# Designing a minibinder against a bacterial DUF2237 domain-containing protein

Target, a bacterial DUF2237 domain-containing protein: MDPRQERPERPERPERNVLGGELQPCGTDPMTGFHRDGSCRCGPEDIGLHAVCAVMTREFLDHQRAVGNDLETPRPEFGFPGLVPGDRWCVVALRWLQAHQAGAAAPVVLSCTSERALEFIPLEMLQQHRVDVPEDASSLEE

Starting binder: SLSKEDIKKLVIEFEDKGSEAYLRKQIKKYFEENGIEPSEREEFIKKMREIFKEVVEEFKSES

Predicted complex (target, then binder):
């Protein structure tokens, strides 16, 4: 048996989330992820790390447009559908951090956020904006 | 030769909206325009990531 056979095909082991668990799918409607497979997993070619599973808000979308990152206009050539508030999207780590510094950070689903985000963003910062609460979903509706 | 500004434009222009397929297409186009062999792709990606880290550091220091 060859324990190295996965390397030539760029093997994908289950990526961990920022909580230390197995990375969960972020969303499929819209279909998100660097690989357009619903996951915020980061491949070796993912330069910006599309790692942060963020829930779009008007504030985040407006801020990102103002700083040159228009996430609302569809771009079919990129396979990018255009986003509306409520959509989940695997956001590039720098862009999420940029929004946080401006007071416009989008909520984050930590179980769906790749551990790779920690290369740029302290865990404590992501935790301030988490929306995936254990078992008590009623607090999210308030 | 490969310029930091050219790589910076590639990284910034397609960040959140780009997919793996789109990135591969843009890199292929750049290689063809600059006579770069496809075998250099992994090293090119490493260089793009290094430059992206520099952009992040510059971003953090611009408060």
């Amino acid at each position: 048996m060859d324990p190295r056979q996965e390397r030539p095909e760029r093997p994908e082991r289950p990526e961990r989330n920022v909580l230390g668990g197995e990375l969960q799918p972020c969303g499929t409607d819209p279909m998100t992820g660097f690989h357009r497979d619903g996951s915020c997993r980061c491949g070796p070619e993912d330069i910006g790390l599309h790692a942060v599973c963020a829930v779009m808000t008007r504030e985040f979308l407006d801020h990102q447009r103002a700083v040159g990152n228009d996430l609302e206009t569809p771009r079919p050539e990129f396979g990018f559908p255009g986003l509306v508030p409520g959509d989940r999207w695997c956001v590039v780590a720098l862009r999420w951090l940029q929004a946080h510094q401006a007071g416009a950070a989008a909520p984050v689903v930590l179980s769906c956020t790749s551990e790779r985000a920690l290369e740029f963003i302290p865990l404590e910062m992501l935790q301030q904006h988490r929306v995936d609460v254990p078992e008590d979903a009623s607090s999210l509706e308030e | 030769s490969l310029s930091k500004e050219d790589i910076k434009k590639l990284v910034i222009e397609f960040e959140d909206k780009g997919s793996e397929a789109y990135l591969r297409k843009q890199i292929k186009k750049y290689f063809e325009e600059n006579g770069i062999e496809p075998s250099e792709r992994e090293e090119f990606i490493k260089k793009m990531r290094e430059i992206f880290k520099e952009v992040v550091e510059e971003f953090k220091s611009e408060s």

All structures and binding effects here are computed predictions that would need confirming at the bench.

## The binder's loop and helix 3

Mutant: K17M with G18L; predicted classification: affinity-neutral. In the binder's loop, M17 kept lysine's backbone hydrogen bond to target R36 and its packing on F78 and F80, but traded a hydrogen bond to N69 for contact with R75. L18 gained a backbone bond to target H50, while binder L23 lost target F34. Gains and losses may have cancelled, and the starting design remained the reference.

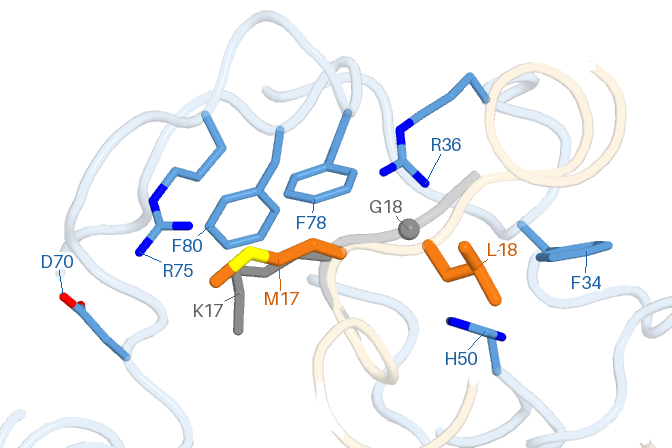
K17M and G18L near target R36, H50, F78 and F80, with old side chains gray, new ones orange and target residues blue. In every panel, a dashed line is a polar contact in that particular model; only those that persist from model to model count as bonds in the text.

With G18Y and F52Y in place, predicted binding was stronger than for the reference. G18 had only grazed the target, whereas tyrosine laid a ring against target F78. On helix 3, Y52 kept phenylalanine's contacts with target I47, G48, L94 and F120. The new aromatic contact was a plausible cause, though neither change was tested alone. Both were carried forward.

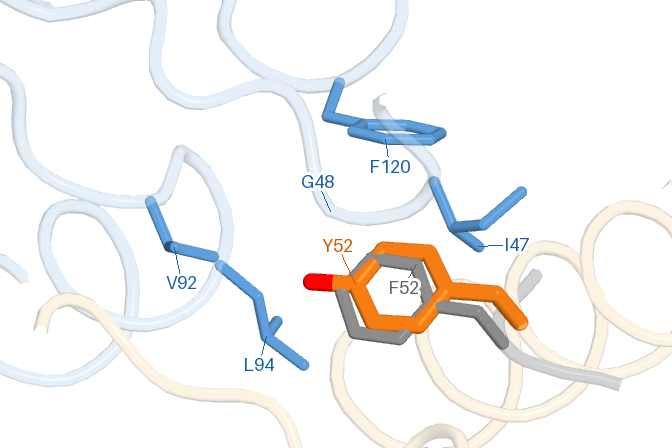
F52Y with target I47, G48, L94 and F120.

In this model, I45V with Y52K appeared to leave the binder much worse at binding. No reliable pose emerged. Binder I45 had only brushed the target, but Y52 had covered a hydrophobic patch, where a charged lysine would probably be costly. The reference was kept.

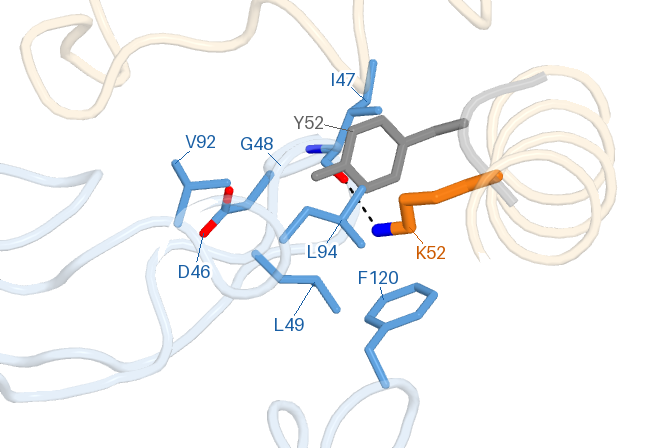
Y52K near target I47, L94 and F120.

Mutant: E20D with I45V; predicted classification: affinity-reducing. The binding mode became uncertain. E20, on helix 2, had made a backbone hydrogen bond with target F34 and packed on F34 and H35, close to the like-charged target E45. Aspartate kept that charge with less carbon for packing, but I45V could also have been responsible. Neither was retained.

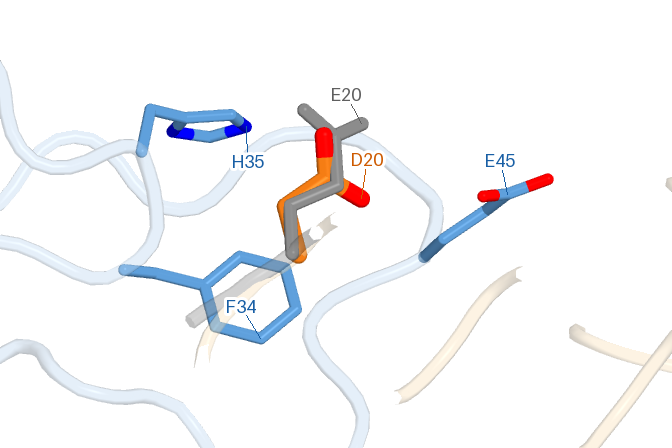
E20D beside target F34, H35 and E45.

With D16E and V56S in place, predicted binding was far weaker than for the reference, and the model could not place the binder confidently. D16 had hydrogen-bonded to target N69, W89 and V92, and V56 had rested on target L94 and F120. A longer acid may have crowded the loop, and serine offered little to hydrophobic neighbors. Both were dropped.

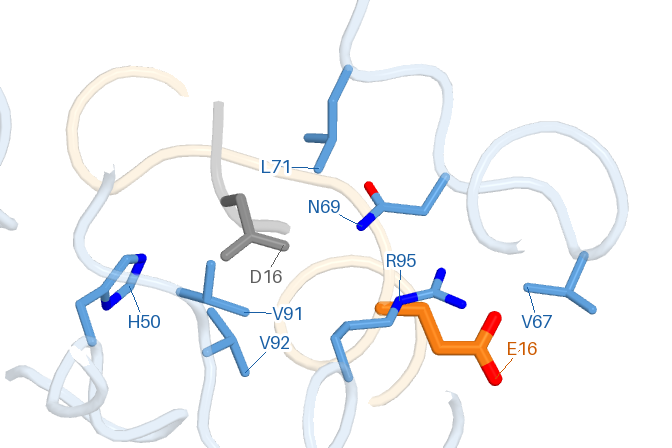
D16E, overlaid on the earlier pose, near target N69, L71 and V92.

In this model, E15Y with R49L appeared to leave the binder far poorer at binding. Loop residue E15 had formed a salt bridge with target R95, and R49 on helix 3 had hydrogen-bonded to the backbone of target P44. Both charges were gone, but without a trustworthy pose the cause stayed open. The reference stood.

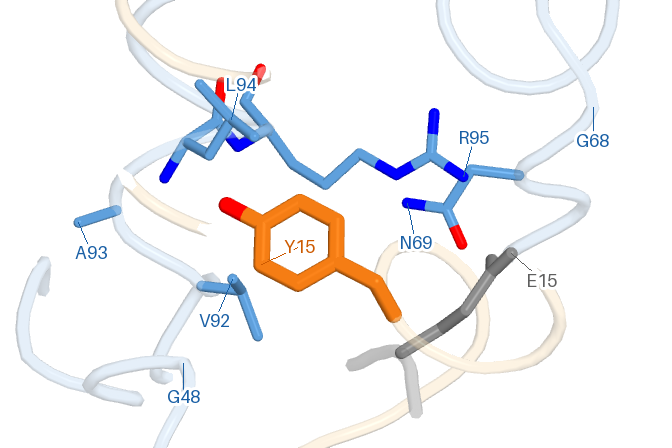
E15Y, overlaid on the earlier pose, near target N69, V92 and R95.

Mutant: D16G with K17P; predicted classification: affinity-enhancing. G16 gave up aspartate's contacts for a backbone bond to target H50. P17 lost lysine's bond to target N69 but kept the one to R36, and packed on L71, F78, F80 and W89. Binder E15 swapped its salt bridge with target R95 for a backbone bond. Flexible glycine beside rigid proline may have shaped the loop to fit this aromatic surface. This became the reference.

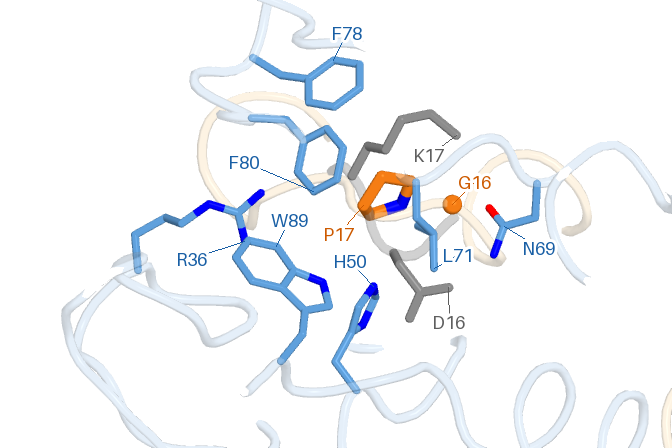
D16G and K17P among target R36, H50, L71, F80 and W89.

With E15V and M48F in place, predicted binding was much weaker than for the reference. V15 kept the backbone bond to target R95 and added packing on V92, while F48 on helix 3 packed on target I47, which methionine had hardly reached. However, binder P17 lost target W89, and binder R41 and I45 lost target E45. The local gains may have shifted the binder, and the pair was discarded.

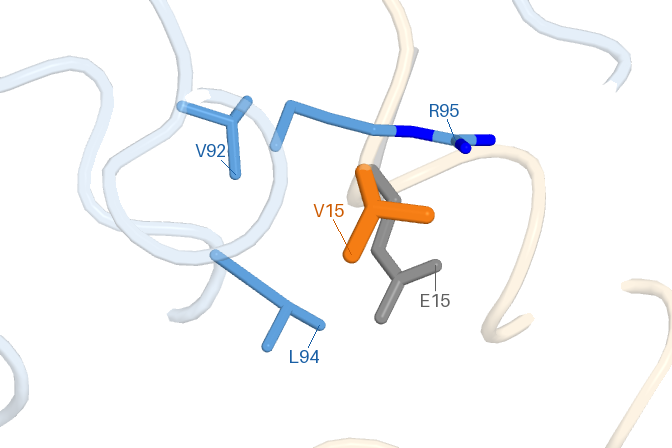
E15V next to target V92, L94 and R95.

In this model, Y18W with F59V appeared to leave the binder worse at binding. W18 extended tyrosine's contact with target F78 to R75 and F80. Late in helix 3, however, F59 had spanned target L94, L97, Q98 and Q101, and valine reached only L94. Binder K60 also lost its bond to the backbone of target F120. Those losses probably outweighed the larger ring, and neither change was kept.

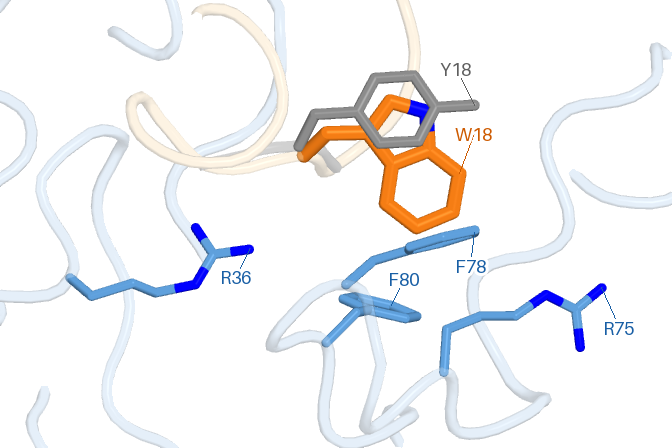
Y18W against target R75, F78 and F80.

## Helix 2 and the far end of helix 3

Mutant: E20V with R49K; predicted classification: affinity-enhancing. V20 preserved the contacts with target F34 and H35 and now packed on target E45, suggesting that removing a repulsive charge helped. K49 bonded to the backbone of target P44 as arginine had, and binder E15 regained its salt bridge with target R95. The pair joined the reference, with the credit unresolved.

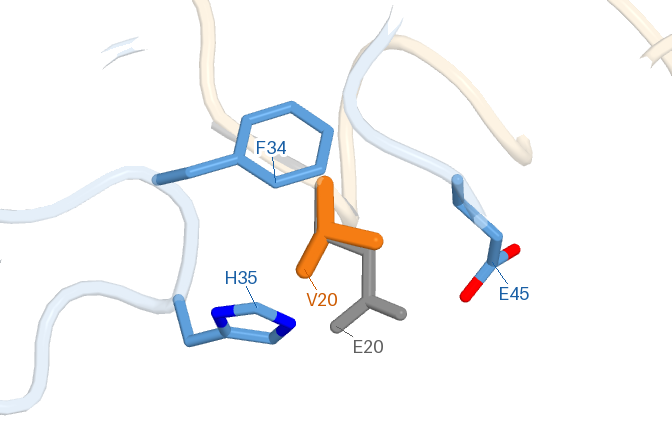
E20V beside target F34, H35 and E45.

With L23R and R24S in place on helix 2, predicted binding was far weaker than for the reference. Position 23 moved from target E45 to F34, and S24 replaced a salt bridge to E45 with a hydrogen bond. Binder R41 lost its bridge to E45 too, and binder P17 lost target F78. Poorer charge pairing around E45 was a likely contributor. The reference was unchanged.

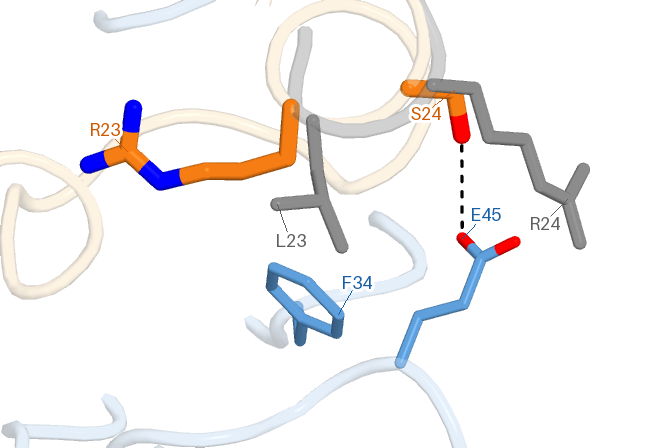
L23R and R24S with target F34 and E45.

In this model, F59M alone appeared to leave the binder much worse at binding. Methionine made no lasting contact where the ring had covered target L94, L97, Q98 and Q101, and binder K60 lost its hold on target L97 and F120. Being hydrophobic was apparently not enough: this spot seemed to need a broad, rigid side chain. F59 stayed.

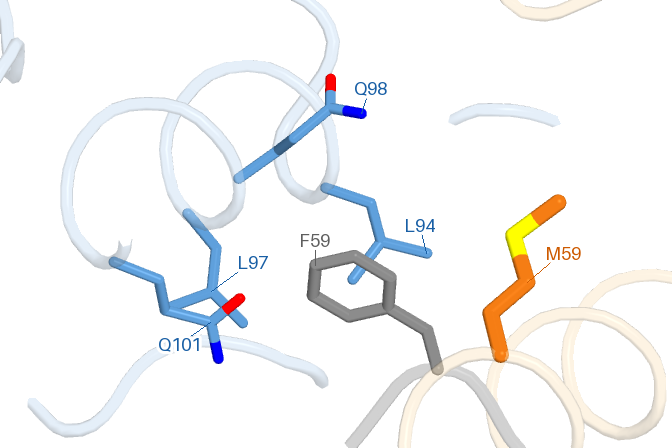
F59M facing target L94, L97, Q98 and Q101.

## Around the loop and the target's I47

Mutant: S19G; predicted classification: affinity-enhancing. Serine had packed on target R36, which glycine only skimmed. Yet binder Y18 added target R75 and F80, and binder F14 gained target I47, although P17 lost target F78 and W89 and E15 lost its salt bridge. Glycine's backbone freedom may have let the loop settle better. It was carried forward.

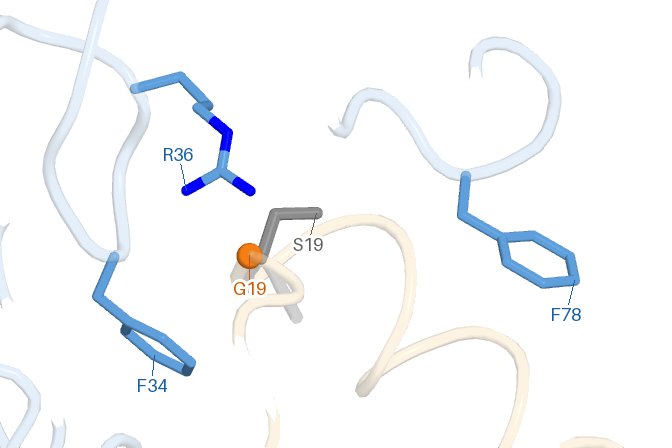
S19G near target F34, R36 and F78.

With Y52Q and F59Y in place, predicted binding was much weaker than for the reference. Q52 gained a hydrogen bond to the backbone of target I47 but lost G48, and Y59 held target L94 and Q98 but lost L97 and Q101. Binder R41 and K49 also lost their links to target E45 and P44. Added polarity probably suited this face of helix 3 poorly, so both changes were left behind.

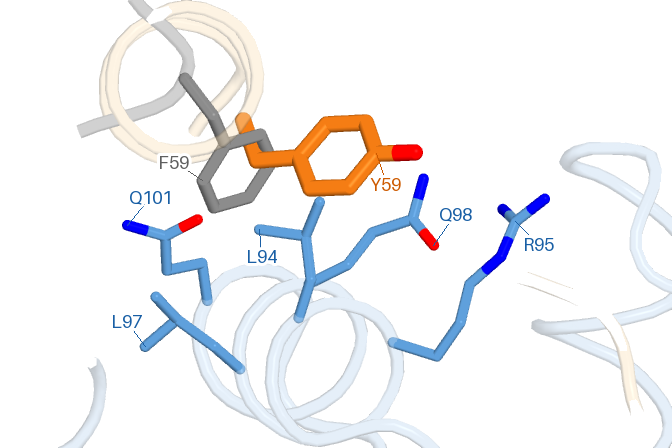
F59Y near target L94, L97, Q98 and Q101.

In this model, E15T with M48Q appeared to leave the binder far worse at binding. T15 lost the backbone bond to target R95, while Q48 packed on target I47 more closely than methionine had. Binder L23, R41 and I45 gained contact with target E45, so the contacts did not readily explain so large a drop. The reference held.

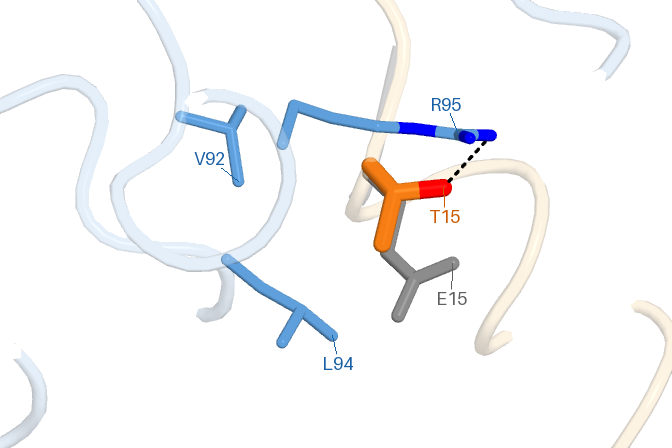
E15T beside target V92, L94 and R95.

Mutant: F14R with Y22R; predicted classification: strongly affinity-reducing. No dependable pose was found. F14 on helix 1 had packed on target I47, and Y22 on helix 2 on target F78. Flexible, charged arginines were presumably poor substitutes for rings on these nonpolar partners. Neither was adopted.

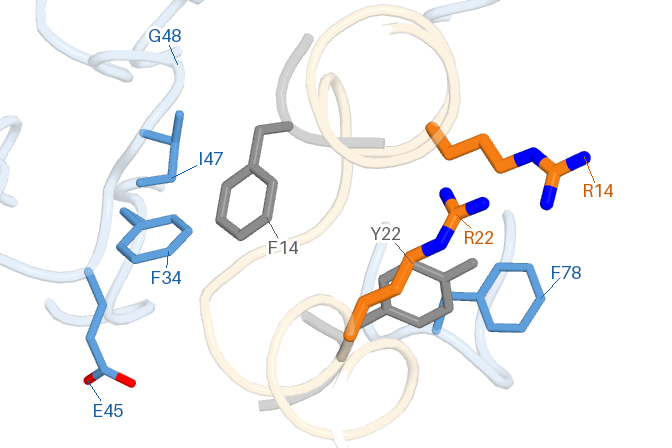
F14R and Y22R, overlaid on the earlier pose, near target I47 and F78.

With V20L and L23F in place, predicted binding was stronger than for the reference. L20 kept its backbone bond and packing with target F34, exchanging H35 for E45. F23 reached beyond target F34 to E45 and I47. Binder V11 replaced F14 on target I47, P17 regained target W89, and Y18 bonded to target H50 through its backbone. The larger side chains plausibly filled the gap under helix 2, and both were kept.

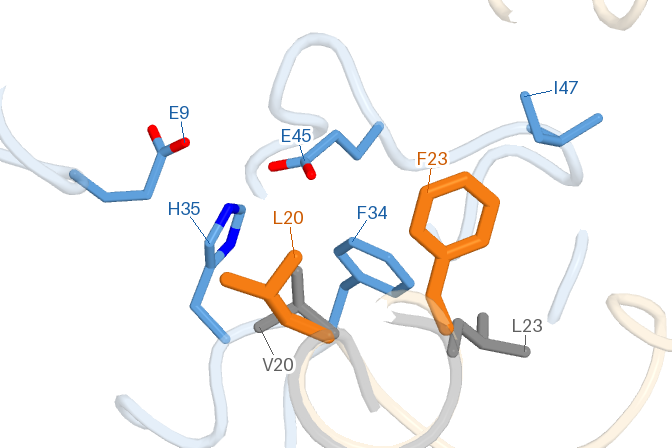
V20L and L23F with target F34, H35, E45 and I47.

## What this target wants from a binder

That last mutant was the best overall, predicted to bind far better than the start. It carried D16G, K17P, G18Y, S19G, E20L, L23F, R49K and F52Y.

Final binder: SLSKEDIKKLVIEFEGPYGLAYFRKQIKKYFEENGIEPSEREEFIKKMKEIYKEVVEEFKSES

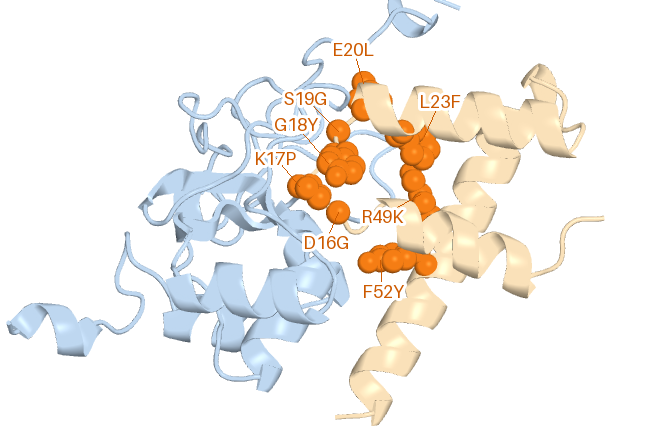
The final complex, with the target pale blue, the binder pale orange and side chains that differ from the start as orange spheres.

The predictions favored a binder loop with glycines at 16 and 19 flanking P17 and Y18, making backbone bonds to target R36 and H50 and packing around target F78 and F80. On helix 2, they favored an uncharged, hydrophobic residue at 20 and rings at 22 and 23, with R24 and helix 3's R41 pairing with target E45. Helix 3 did best with an aromatic at 52, valine at 56 and phenylalanine at 59, covering the target surface from I47 through L94 and F120 to Q101.

The clearest thing to avoid was losing the ring of binder F59. Mutants that replaced E15 or R24, put arginine at 14, 22 or 23, or put lysine, glutamine or serine on the hydrophobic 52/56 face were also disfavored, though each carried a second change that could share the blame.